# Reshaping an antibody against bovine NFATC1

The antibody Fv covered a patch of strands and loops on bovine nuclear factor of activated T-cells, cytoplasmic 1 (NFATC1). VH lay across a histidine flanked by charged side chains, while VL met the neighboring, mostly polar loops. All structures and binding effects described here were computed, not measured.

Target sequence: PSLPALDWQLPSHSGPYELRIEVQPKSHHRAHYETEGSRGAVKASAGGHPSVQLHGYVESEPLTLQLFIGTADDRLLRPHAFYQVHRITGKTVSTASHEAVVCSTKVLEIPLLPENNMRATIDCAGILKLRNSDIELRKGETDIGRKNTRVRLVFRVHIPQPNGRTLSLQVASNPIECSQRSA

Starting antibody: VH: QVQLQESGPGLVKPSETLSLTCTVSGGSISSYYVHWVRQAPGKGLEWLGVIYYSGDTDYNTPFTSRLTISVDTSKNQFSLKLSSVTAADTAVYYCARGGYRYDWRGYFDYWGQGTLVTVSS VL: EIVLTQSPDFQSVTPKEKVTITCRASQSIGSNIHWYQQKPDQSPKLLIKYASQSFSGIPSRFSGSGSGTDFTLTINSLEAEDAATYYCHQSYTLPWTFGQGTKLEIK

The predicted pose of the binder on its target:
């Protein structure tokens, strides 16, 4: 049970495998607070939704793609202190998903299916803004919530290996500005 | 050996809430995804929704405002509630096992026997 | 939403003959199709998963084929016990959907 911590730096390519974001998210997504209604799923620039594919996987077993919200402006990629992923449901969502929590970070679990060429459309993910009061204990960081409004979608996959070990890959999206300011 | 069994009232009055349980025997349900499917008399199969191991759900579009699927892992039971029923909701209701965490199956390998619910005054 | 259209709706068949049932999807779904048999007053029973993979314990006379939008269930040398209604089911996108069914009766 030794999957890497979410702040562990992982490659997007190892051996025959590459985890790749085939369609990037838009550079802006208006996040919502818990007390507001959802602002919908993250979208792609040309319409539609982001997509992610695991290349080089030829086995028949489905895998799980993990998605969490990470930092955009830090030197190291880590879970974002002020934003978390939020599961989107309803008639506009065709991709199955469920939430899990890993060390206080919400993570979406999304199928990667051999029948779909290990490609997933990310129409099930929104971005939730945590209230500053809920995270004031992390104030030892030099940034406050109103200035730290850029995120990345961070995707992980864990691939069982024949030797019993697990190969873990990670890729982060282009940055997404989550504030409502347009000017 | 896992078995699924639906139970609940066979007769429900219009405008009331249809309430069913699916009891699982022969194993723990904490990791299973369970689907509900119904079949109106003489008609085909209709997928209603799924509950994942996490408690998250997805519902077929016509039912999103009326349907609640839930799980009680301490009782090895899944529940279906469908509010504001009409005669159109008369059907045999099935629970069926799909996948489980880390095994995203697209098919149903085990089905309950089904229970007929009639919506009538 | 993906619509599955089966053909025929009904067929009266003779034992020992080959029977073919088709299922057409309104968009490409890869091989994300599954076939079920339902006998009167019984629950559905899985026959074929992912277009062509026989489920455990299913007689070899049942086979499936196809990909994309056109799928076929074949019963080679029909037996009397195969009188039933057959459904295709897609798991490519939510909501999951079934075909309208194909009823087979024995002459």
């Amino acid at each position: 049970p030794s999957l890497p911590a979410l702040d562990w730096q992982l490659p997007s390519h190892s051996g025959p495998y590459e985890l790749r974001i085939e369609v990037q998210p838009k550079s802006h997504h208006r996040a919502h607070y818990e007390t507001e209604g959802s602002r919908g799923a993250v979208k792609a620039s040309a319409g539609g939704h982001p997509s992610v594919q695991l290349h080089g996987y030829v086995e028949s077993e489905p895998l799980t793609l993990q998605l969490f919200i990470g930092t955009a402006d830090d030197r190291l990629l880590r879970p974002h202190a002020f934003y978390q992923v939020h599961r989107i449901t309803g008639k506009t969502v065709s991709t199955a998903s469920h939430e899990a929590v890993v060390c206080s970070t919400k993570v979406l679990e999304i199928p990667l299916l051999p029948e779909n060429n290990m490609r997933a459309t990310i129409d099930c993910a929104g971005i939730l803004k945590l209230r500053n009061s809920d995270i004031e204990l992390r104030k030892g960081e030099t940034d406050i919530g109103r200035k730290n409004t850029r995120v990345r979608l961070v995707f992980r996959v864990h691939i069982p290996q024949p030797n019993g070990r697990t190969l873990s890959l990670q890729v982060a999206s282009n940055p997404i500005e989550c504030s409502q300011r347009s000017a | 050996q896992v078995q699924l069994q639906e139970s609940g009232p066979g007769l429900v009055k219009p405008s009331e809430t249809l309430s069913l349980t699916c009891t699982v025997s022969g194993g723990s349900i904490s990791s299973y995804y369970v689907h509900w499917v119904r079949q109106a008399p003489g008609k085909g199969l209709e997928w209603l929704g799924v509950i994942y191991y996490s408690g998250d759900t997805d519902y077929n579009t016509p039912f999103t405002s009326r349907l609640t699927i839930s799980v009680d892992t301490s009782k090895n039971q899944f529940s279906l509630k469908l509010s504001s029923v009409t005669a159109a909701d008369t059907a045999v209701y099935y629970c069926a096992r799909g996948g489980y965490r880390y095994d995203w199956r697209g098919y149903f390998d085990y089905w309950g026997q089904g229970t007929l619910v009639t919506v009538s005054s | 939403e993906i619509v599955l259209t089966q053909s025929p709706d009904f067929q009266s068949v003779t034992p020992k003959e080959k029977v073919t049932i088709t299922c057409r999807a309104s968009q490409s779904i890869g091989s994300n199709i599954h076939w079920y048999q339902q006998k009167p007053d019984q629950s559905p029973k899985l026959l074929i998963k992912y277009a062509s993979q026989s489920f455990s314990g299913i007689p070899s006379r049942f086979s499936g084929s196809g990909s994309g939008t056109d799928f076929t269930l074949t019963i080679n040398s029909l037996e009397a016990e195969d009188a039933a209604t057959y459904y295709c089911h897609q798991s490519y996108t939510l909501p999951w959907t079934f075909g309208q069914g194909t009823k087979l009766e024995i002459k």

Numbering runs sequentially along each chain rather than following an antibody scheme. Antibody residues are labeled VH or VL; unlabeled residues belong to the target.

## CDR-H2 and the VL loops

Trial 1 combined VH Y53L, D56K and D58Y. VH Tyr53 had rested against His98 and hydrogen-bonded to Glu109, VH Asp56 had contacted Arg87, His98 and the Glu99 backbone, and VH Asp58 had formed a salt bridge with Arg87. The variant was predicted to bind far worse and was dropped. No reliable pose emerged, but removing acidic groups and adding a lysine beside the positive Arg87 was plausibly costly.

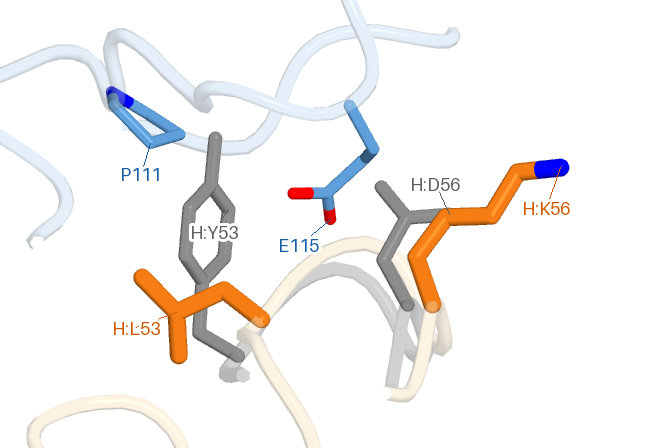
VH D56K and Y53L with Pro111 and Glu115, the old antibody overlaid on the new pose (old side chains gray, new ones orange, target residues blue). Here and below, any dashes link polar atoms that lie close in one sampled model; the text goes by what most predictions agree on, which may be fewer bonds.

Trial 2 introduced VL Q53R, S91Y and T93S. Of the old residues, only VL Thr93 had a steady contact, with Ser94. This was a far better predicted binder and became the best design so far. VL Ser93 kept that contact, VL Tyr91 grazed Leu113, VL Arg53 brushed Ser60 and Glu115, and VL Trp96 settled against Ala96. Added aromatic bulk or positive charge near Glu115 may have helped, though no mutation was tested alone.

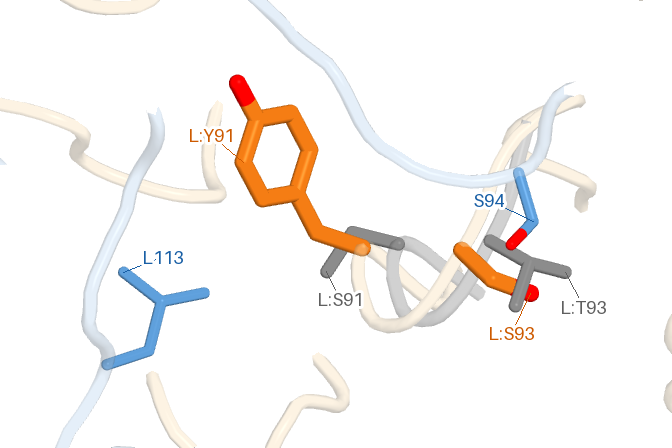
VL T93S and S91Y with Ser94 and Leu113.

Trial 3 paired VH Y53L, replacing the tyrosine on His98 and Glu109, with VL N32S, replacing an asparagine on Glu115 and Asn116. The pair was expected to reduce affinity and was discarded. VL Ser32 still hydrogen-bonded to Asn116, but VH Leu53 made no lasting contact. Despite gains elsewhere, VH Tyr33 lost its packing against His98 and VH Arg101 its salt bridge with Glu109. Leucine may have been a poor substitute for a flat ring beside histidine.

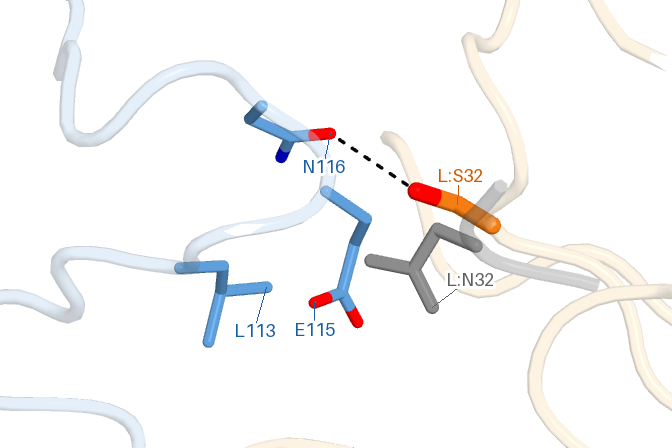
VL N32S with Leu113, Glu115 and Asn116.

## CDR-H3 and the Glu115 loop

Trial 4 made VH Y102S, VH G106A and VL R53K. VH Tyr102 had skimmed Thr64 and Glu109, VL Arg53 had skimmed Ser60 and Glu115, and VH Gly106 had no steady partner. Predicted to be slightly helpful, all three were kept. VH Ser102 lightly touched Pro62 and Thr64, and the other new residues stayed clear. The benefit may have been indirect: VH Ser54 now met His98, VH Trp104 met Ala96, and VH Arg105 hydrogen-bonded to the Ser60 backbone.

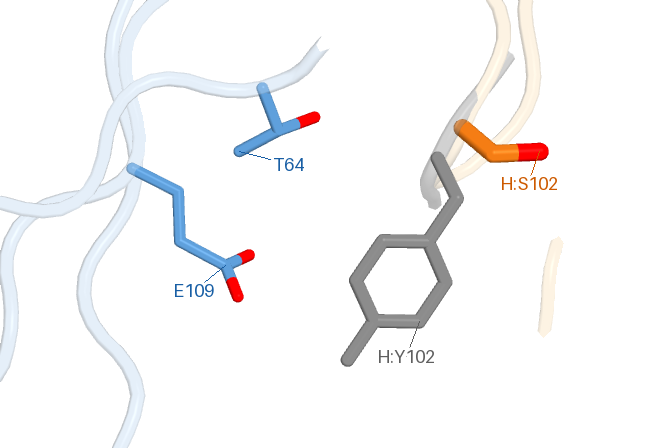
VH Y102S with Thr64 and Glu109.

In trial 5, VL Y50K replaced a tyrosine that just reached Glu115. The mutation was predicted to be harmless but no improvement, and was not adopted. The lysine lay against Glu115 without forming a salt bridge, perhaps explaining why the opposite charges brought nothing.

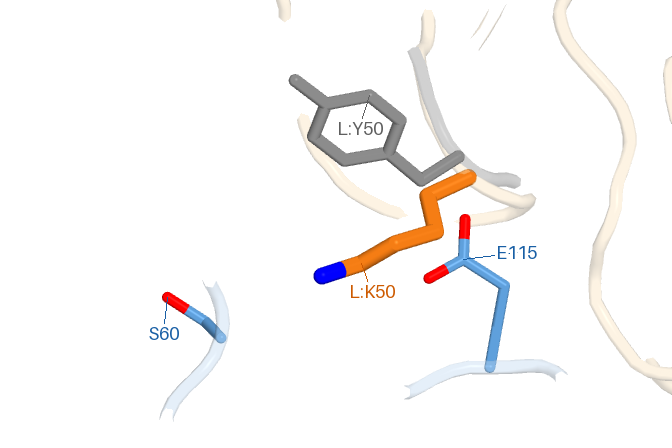
VL Y50K with Ser60 and Glu115.

Trial 6 swapped neighbors through VH G99Y and Y100G, neither of which had steadily touched the target. The result, a far poorer predicted binder with no dependable pose, was rejected. Glycine permits backbone shapes that tyrosine disfavors, so the swap may have distorted CDR-H3.

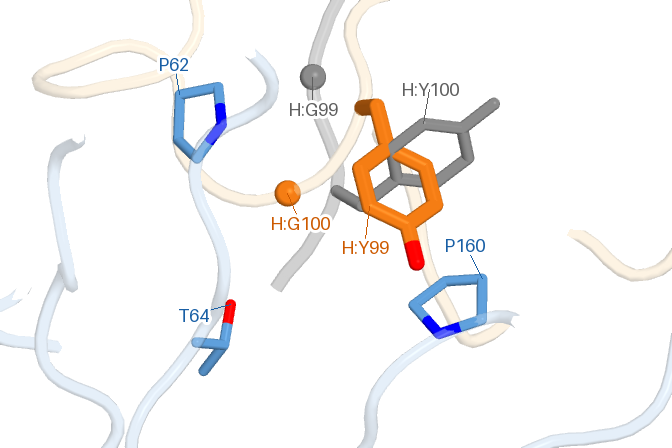
VH G99Y and Y100G with Pro62, Thr64 and Pro160, the old antibody overlaid on the new pose.

Trial 7 applied VL G30Y and Y50A, both at residues in marginal contact with Glu115. The design was predicted to bind slightly better and was carried forward. VL Ala50 still grazed Glu115, while VL Tyr30 brushed both Glu115 and Asn116, possibly covering a little more of this loop.

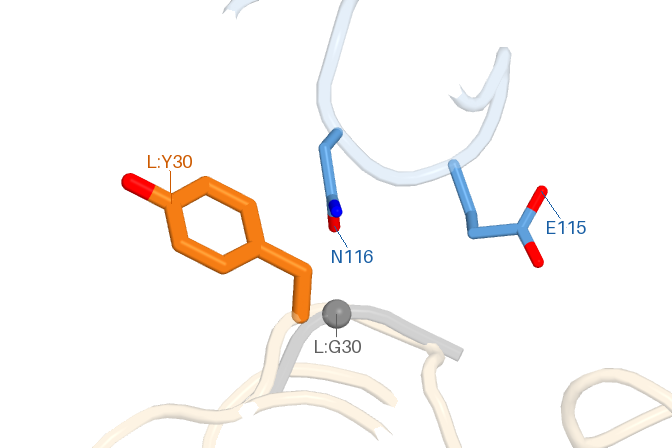
VL G30Y with Glu115 and Asn116.

## The VH contacts and the residues behind them

Trial 8 combined VH Y33Q, D56Y and R105L with VL A50H. VH Tyr33 had hydrogen-bonded to His98, and VH Asp56 had met Arg87, His98 and Glu99. VH Arg105 had contacted Ser60 and Pro62 and formed a salt bridge with Glu115, which VL Ala50 grazed. The set was predicted to be very harmful and was abandoned. Too many polar contacts may have gone at once, but the pose was too uncertain to tell.

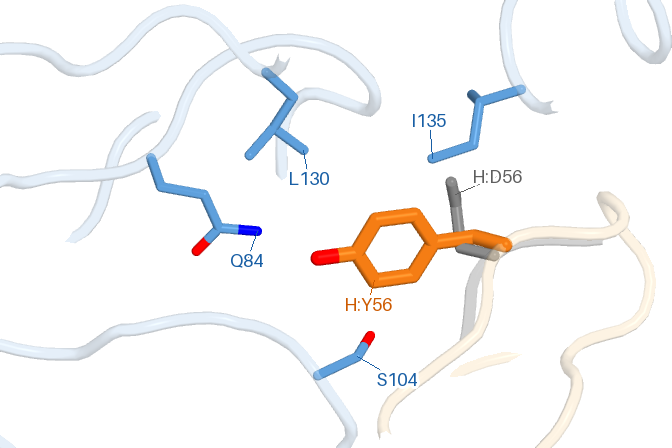
VH D56Y with Gln84, Ser104, Leu130 and Ile135, the old antibody overlaid on the new pose.

Trial 9 tested VH V34W, V50I and G99S, all at positions without steady target contacts. Predicted binding stayed about the same, so the best design so far stood. The new residues also stayed off the target. VH Trp104 and VH Arg105 lost some packing and VH Asp56 neared the like-charged Glu99, apparently at little cost.

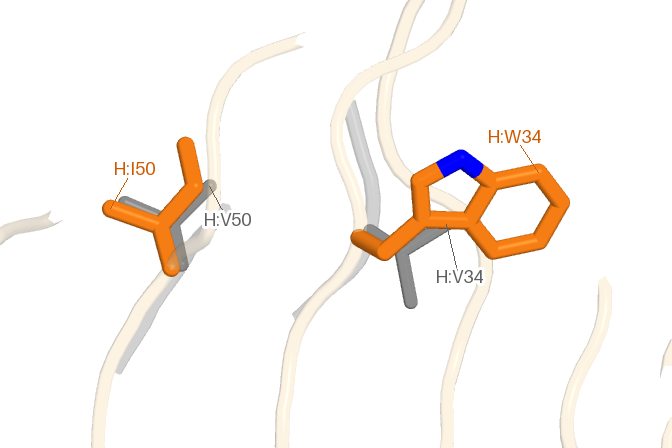
VH V34W and V50I, with no target residue close enough to draw.

Trial 10 joined VH V50I, away from the target, with VL Y30G, removing the ring that brushed Glu115 and Asn116. This variant was predicted to bind worse and was set aside. VL Gly30 no longer reached Asn116, although some packing appeared elsewhere. Since VH V50I had been tolerated in trial 9, the lost tyrosine was the likelier cause.

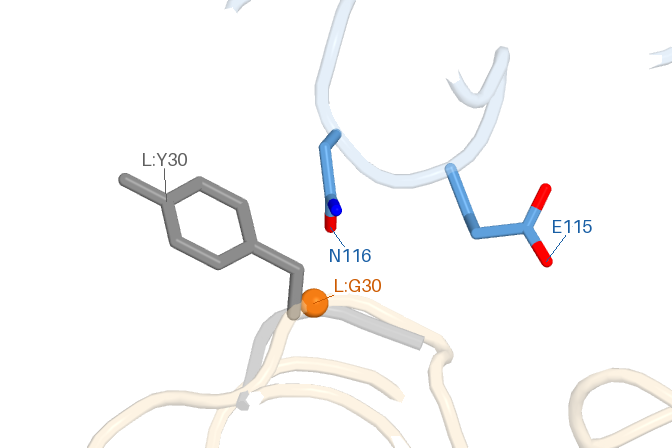
VL Y30G with Glu115 and Asn116.

Trial 11 added VL S31T, at a serine skimming Glu115, to the noncontacting VH V34W and V50I. Affinity was expected to change little, and none was kept. VL Thr31 skimmed Glu115 as serine had. His98 lost a hydrogen bond from VH Tyr33 and gained one from VH Ser54, possibly an even trade.

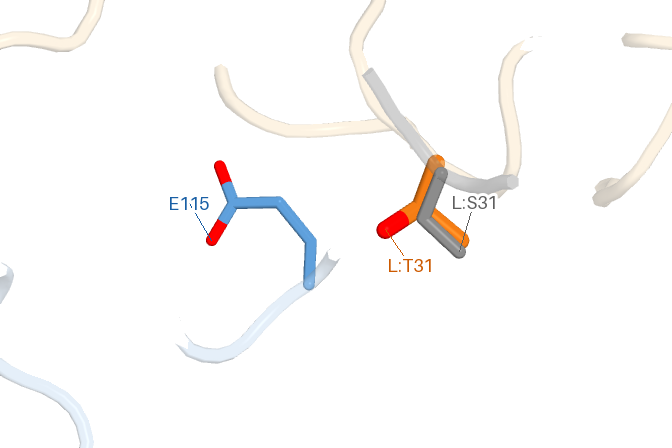
VL S31T with Glu115.

Trial 12 combined VH V34W, V50I, S102K and A106M. Of the old residues, only VH Ser102 had reached the target, faintly, at Pro62. Together they were expected to enhance affinity slightly, and all four were retained. VH Lys102 formed a salt bridge with Glu109, the other three made no steady contact, and VH Tyr52 gained packing against Ala96. Either the charge pair or repacking within VH could have contributed.

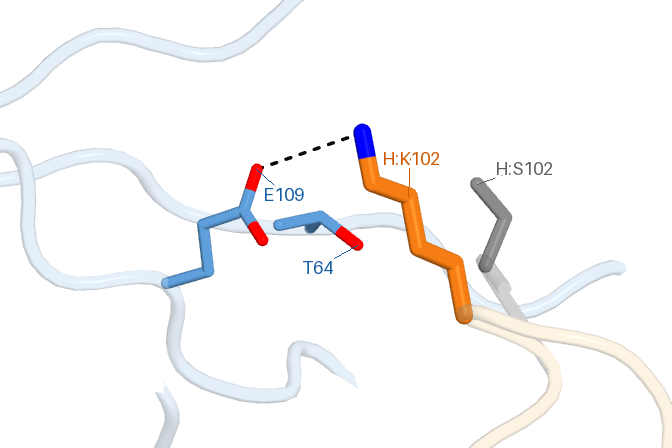
VH S102K with Thr64 and Glu109.

## Around His98 and Arg87

Trial 13 made VH Y33F, Y53F and K102S, removing the hydroxyls bonded to His98 and Glu109, respectively, and the lysine paired with Glu109. The mutations were predicted to be harmless, without gain, and were not adopted. Both phenylalanines lay against His98, VH Ser54 hydrogen-bonded to it, and VH Ser102 grazed Pro62 and Thr64. The rings seemingly mattered more than the hydroxyls, and the salt bridge looked dispensable.

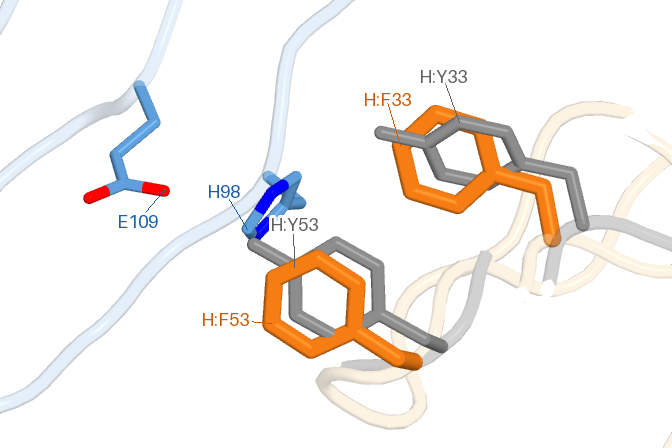
VH Y53F and Y33F with His98 and Glu109.

Trial 14 introduced VH S54K and D58Y, replacing a serine against His98 and the aspartate paired with Arg87. Predicted binding was far worse, and both were discarded. VH Tyr58 hydrogen-bonded to Arg87 and Ser97 and lay against Thr89 and Ala96, but VH Lys54 found no partner and VH Tyr53 lost His98 and Glu109. The new contacts apparently could not offset those losses and the missing salt bridge.

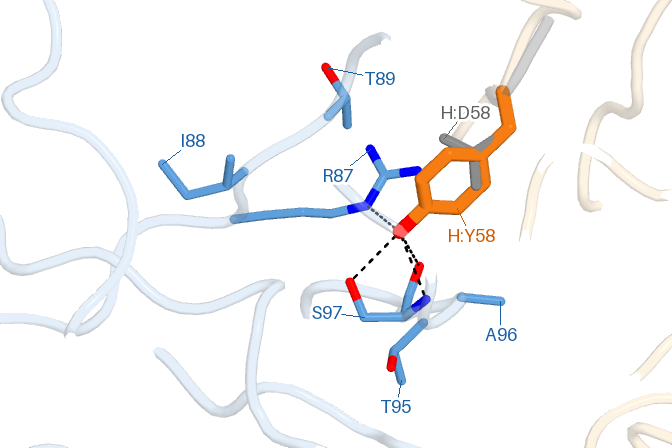
VH D58Y with Arg87, Thr89, Ala96, Ser97 and their neighbors.

Trial 15 tested VH D56W alone, at the aspartate touching Arg87, His98 and the Glu99 backbone. It was expected to reduce affinity greatly and was rejected. Tryptophan kept the backbone hydrogen bond and lay against His98 and Glu99, but left Arg87, while VH Tyr33 and VH Tyr52 lost their packing against His98. A small acidic residue probably suited this crowded spot better than a bulky ring.

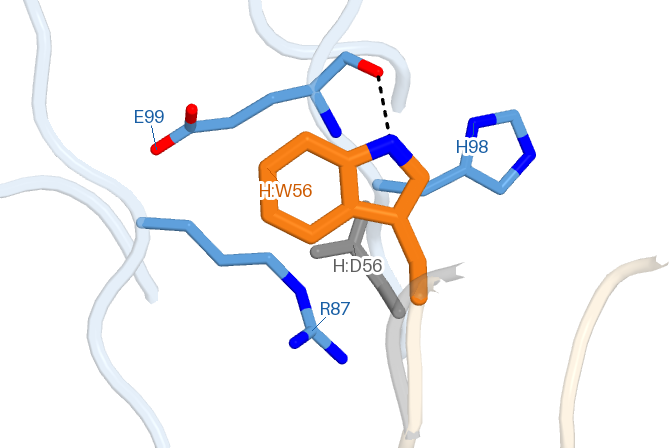
VH D56W with Arg87, His98 and Glu99.

Trial 16 paired VH Y33F, at the tyrosine bonded to His98, with VL A50S, at the alanine grazing Glu115. This was about as good a predicted binder as the best design so far and did not replace it. VH Phe33 only brushed His98, and VL Ser50 only brushed Glu115. New hydrogen bonds to His98 from VH Tyr53 and VH Ser54 may have compensated, and the VH Lys102 salt bridge disappeared without evident penalty.

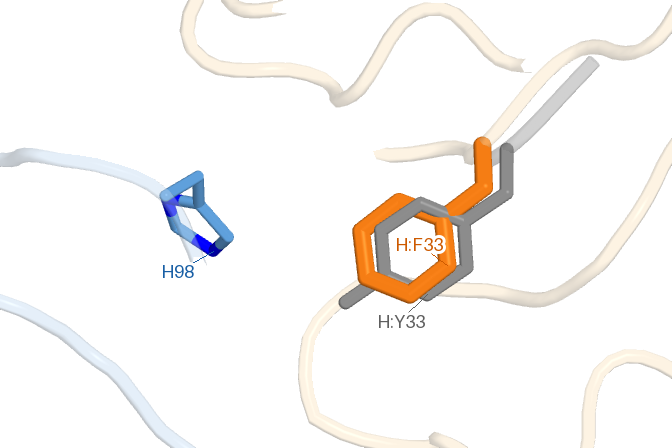
VH Y33F with His98.

## The whole interface

The overall best design came from trial 12 and was predicted to bind far better than the start, with a confidently modelled interface. It carried VH V34W, V50I, Y102K and G106M, and VL G30Y, Y50A, Q53K, S91Y and T93S.

Final antibody: VH: QVQLQESGPGLVKPSETLSLTCTVSGGSISSYYWHWVRQAPGKGLEWLGIIYYSGDTDYNTPFTSRLTISVDTSKNQFSLKLSSVTAADTAVYYCARGGYRKDWRMYFDYWGQGTLVTVSS VL: EIVLTQSPDFQSVTPKEKVTITCRASQSIYSNIHWYQQKPDQSPKLLIKAASKSFSGIPSRFSGSGSGTDFTLTINSLEAEDAATYYCHQYYSLPWTFGQGTKLEIK

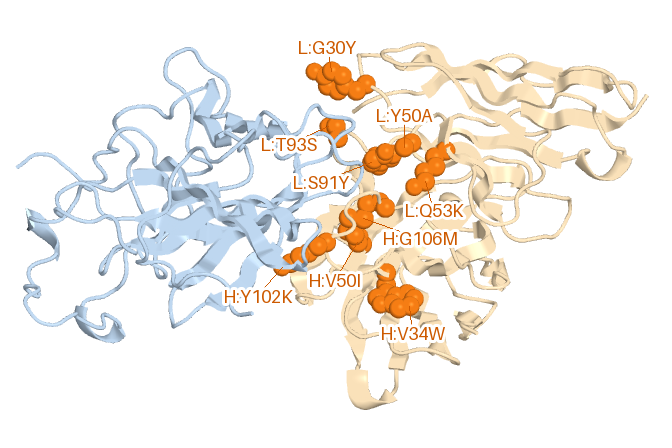
The final complex, with the target pale blue, the antibody pale orange and side chains that differ from the start as orange spheres.

The predictions favored aromatic rings around His98, at VH 33, 52 and 53, with the hydroxyls at VH 33 and 53 optional, and aspartates at VH 56 and 58 beside Arg87. VH Trp104, never mutated, spread across Ala96, His98 and Glu109 to Pro111, while VH Arg105 paired with Glu115.

On the VL side, the favored design had tyrosine at VL 91, which ended up against Leu113 and hydrogen-bonded to Glu115, and another at VL 30. VL Asn32 and VL Tyr92 held Asn116, VL Leu94 held Ser94, and VL 50 tolerated varied side chains.

The predictions argued against bulk at VH 56, and against combinations that removed the acids facing Arg87, put leucine at VH 53 or swapped VH Gly99 and VH Tyr100. They favored preserving the arrangement around His98 and Arg87 while adding contact along the loop from Leu113 to Asn116.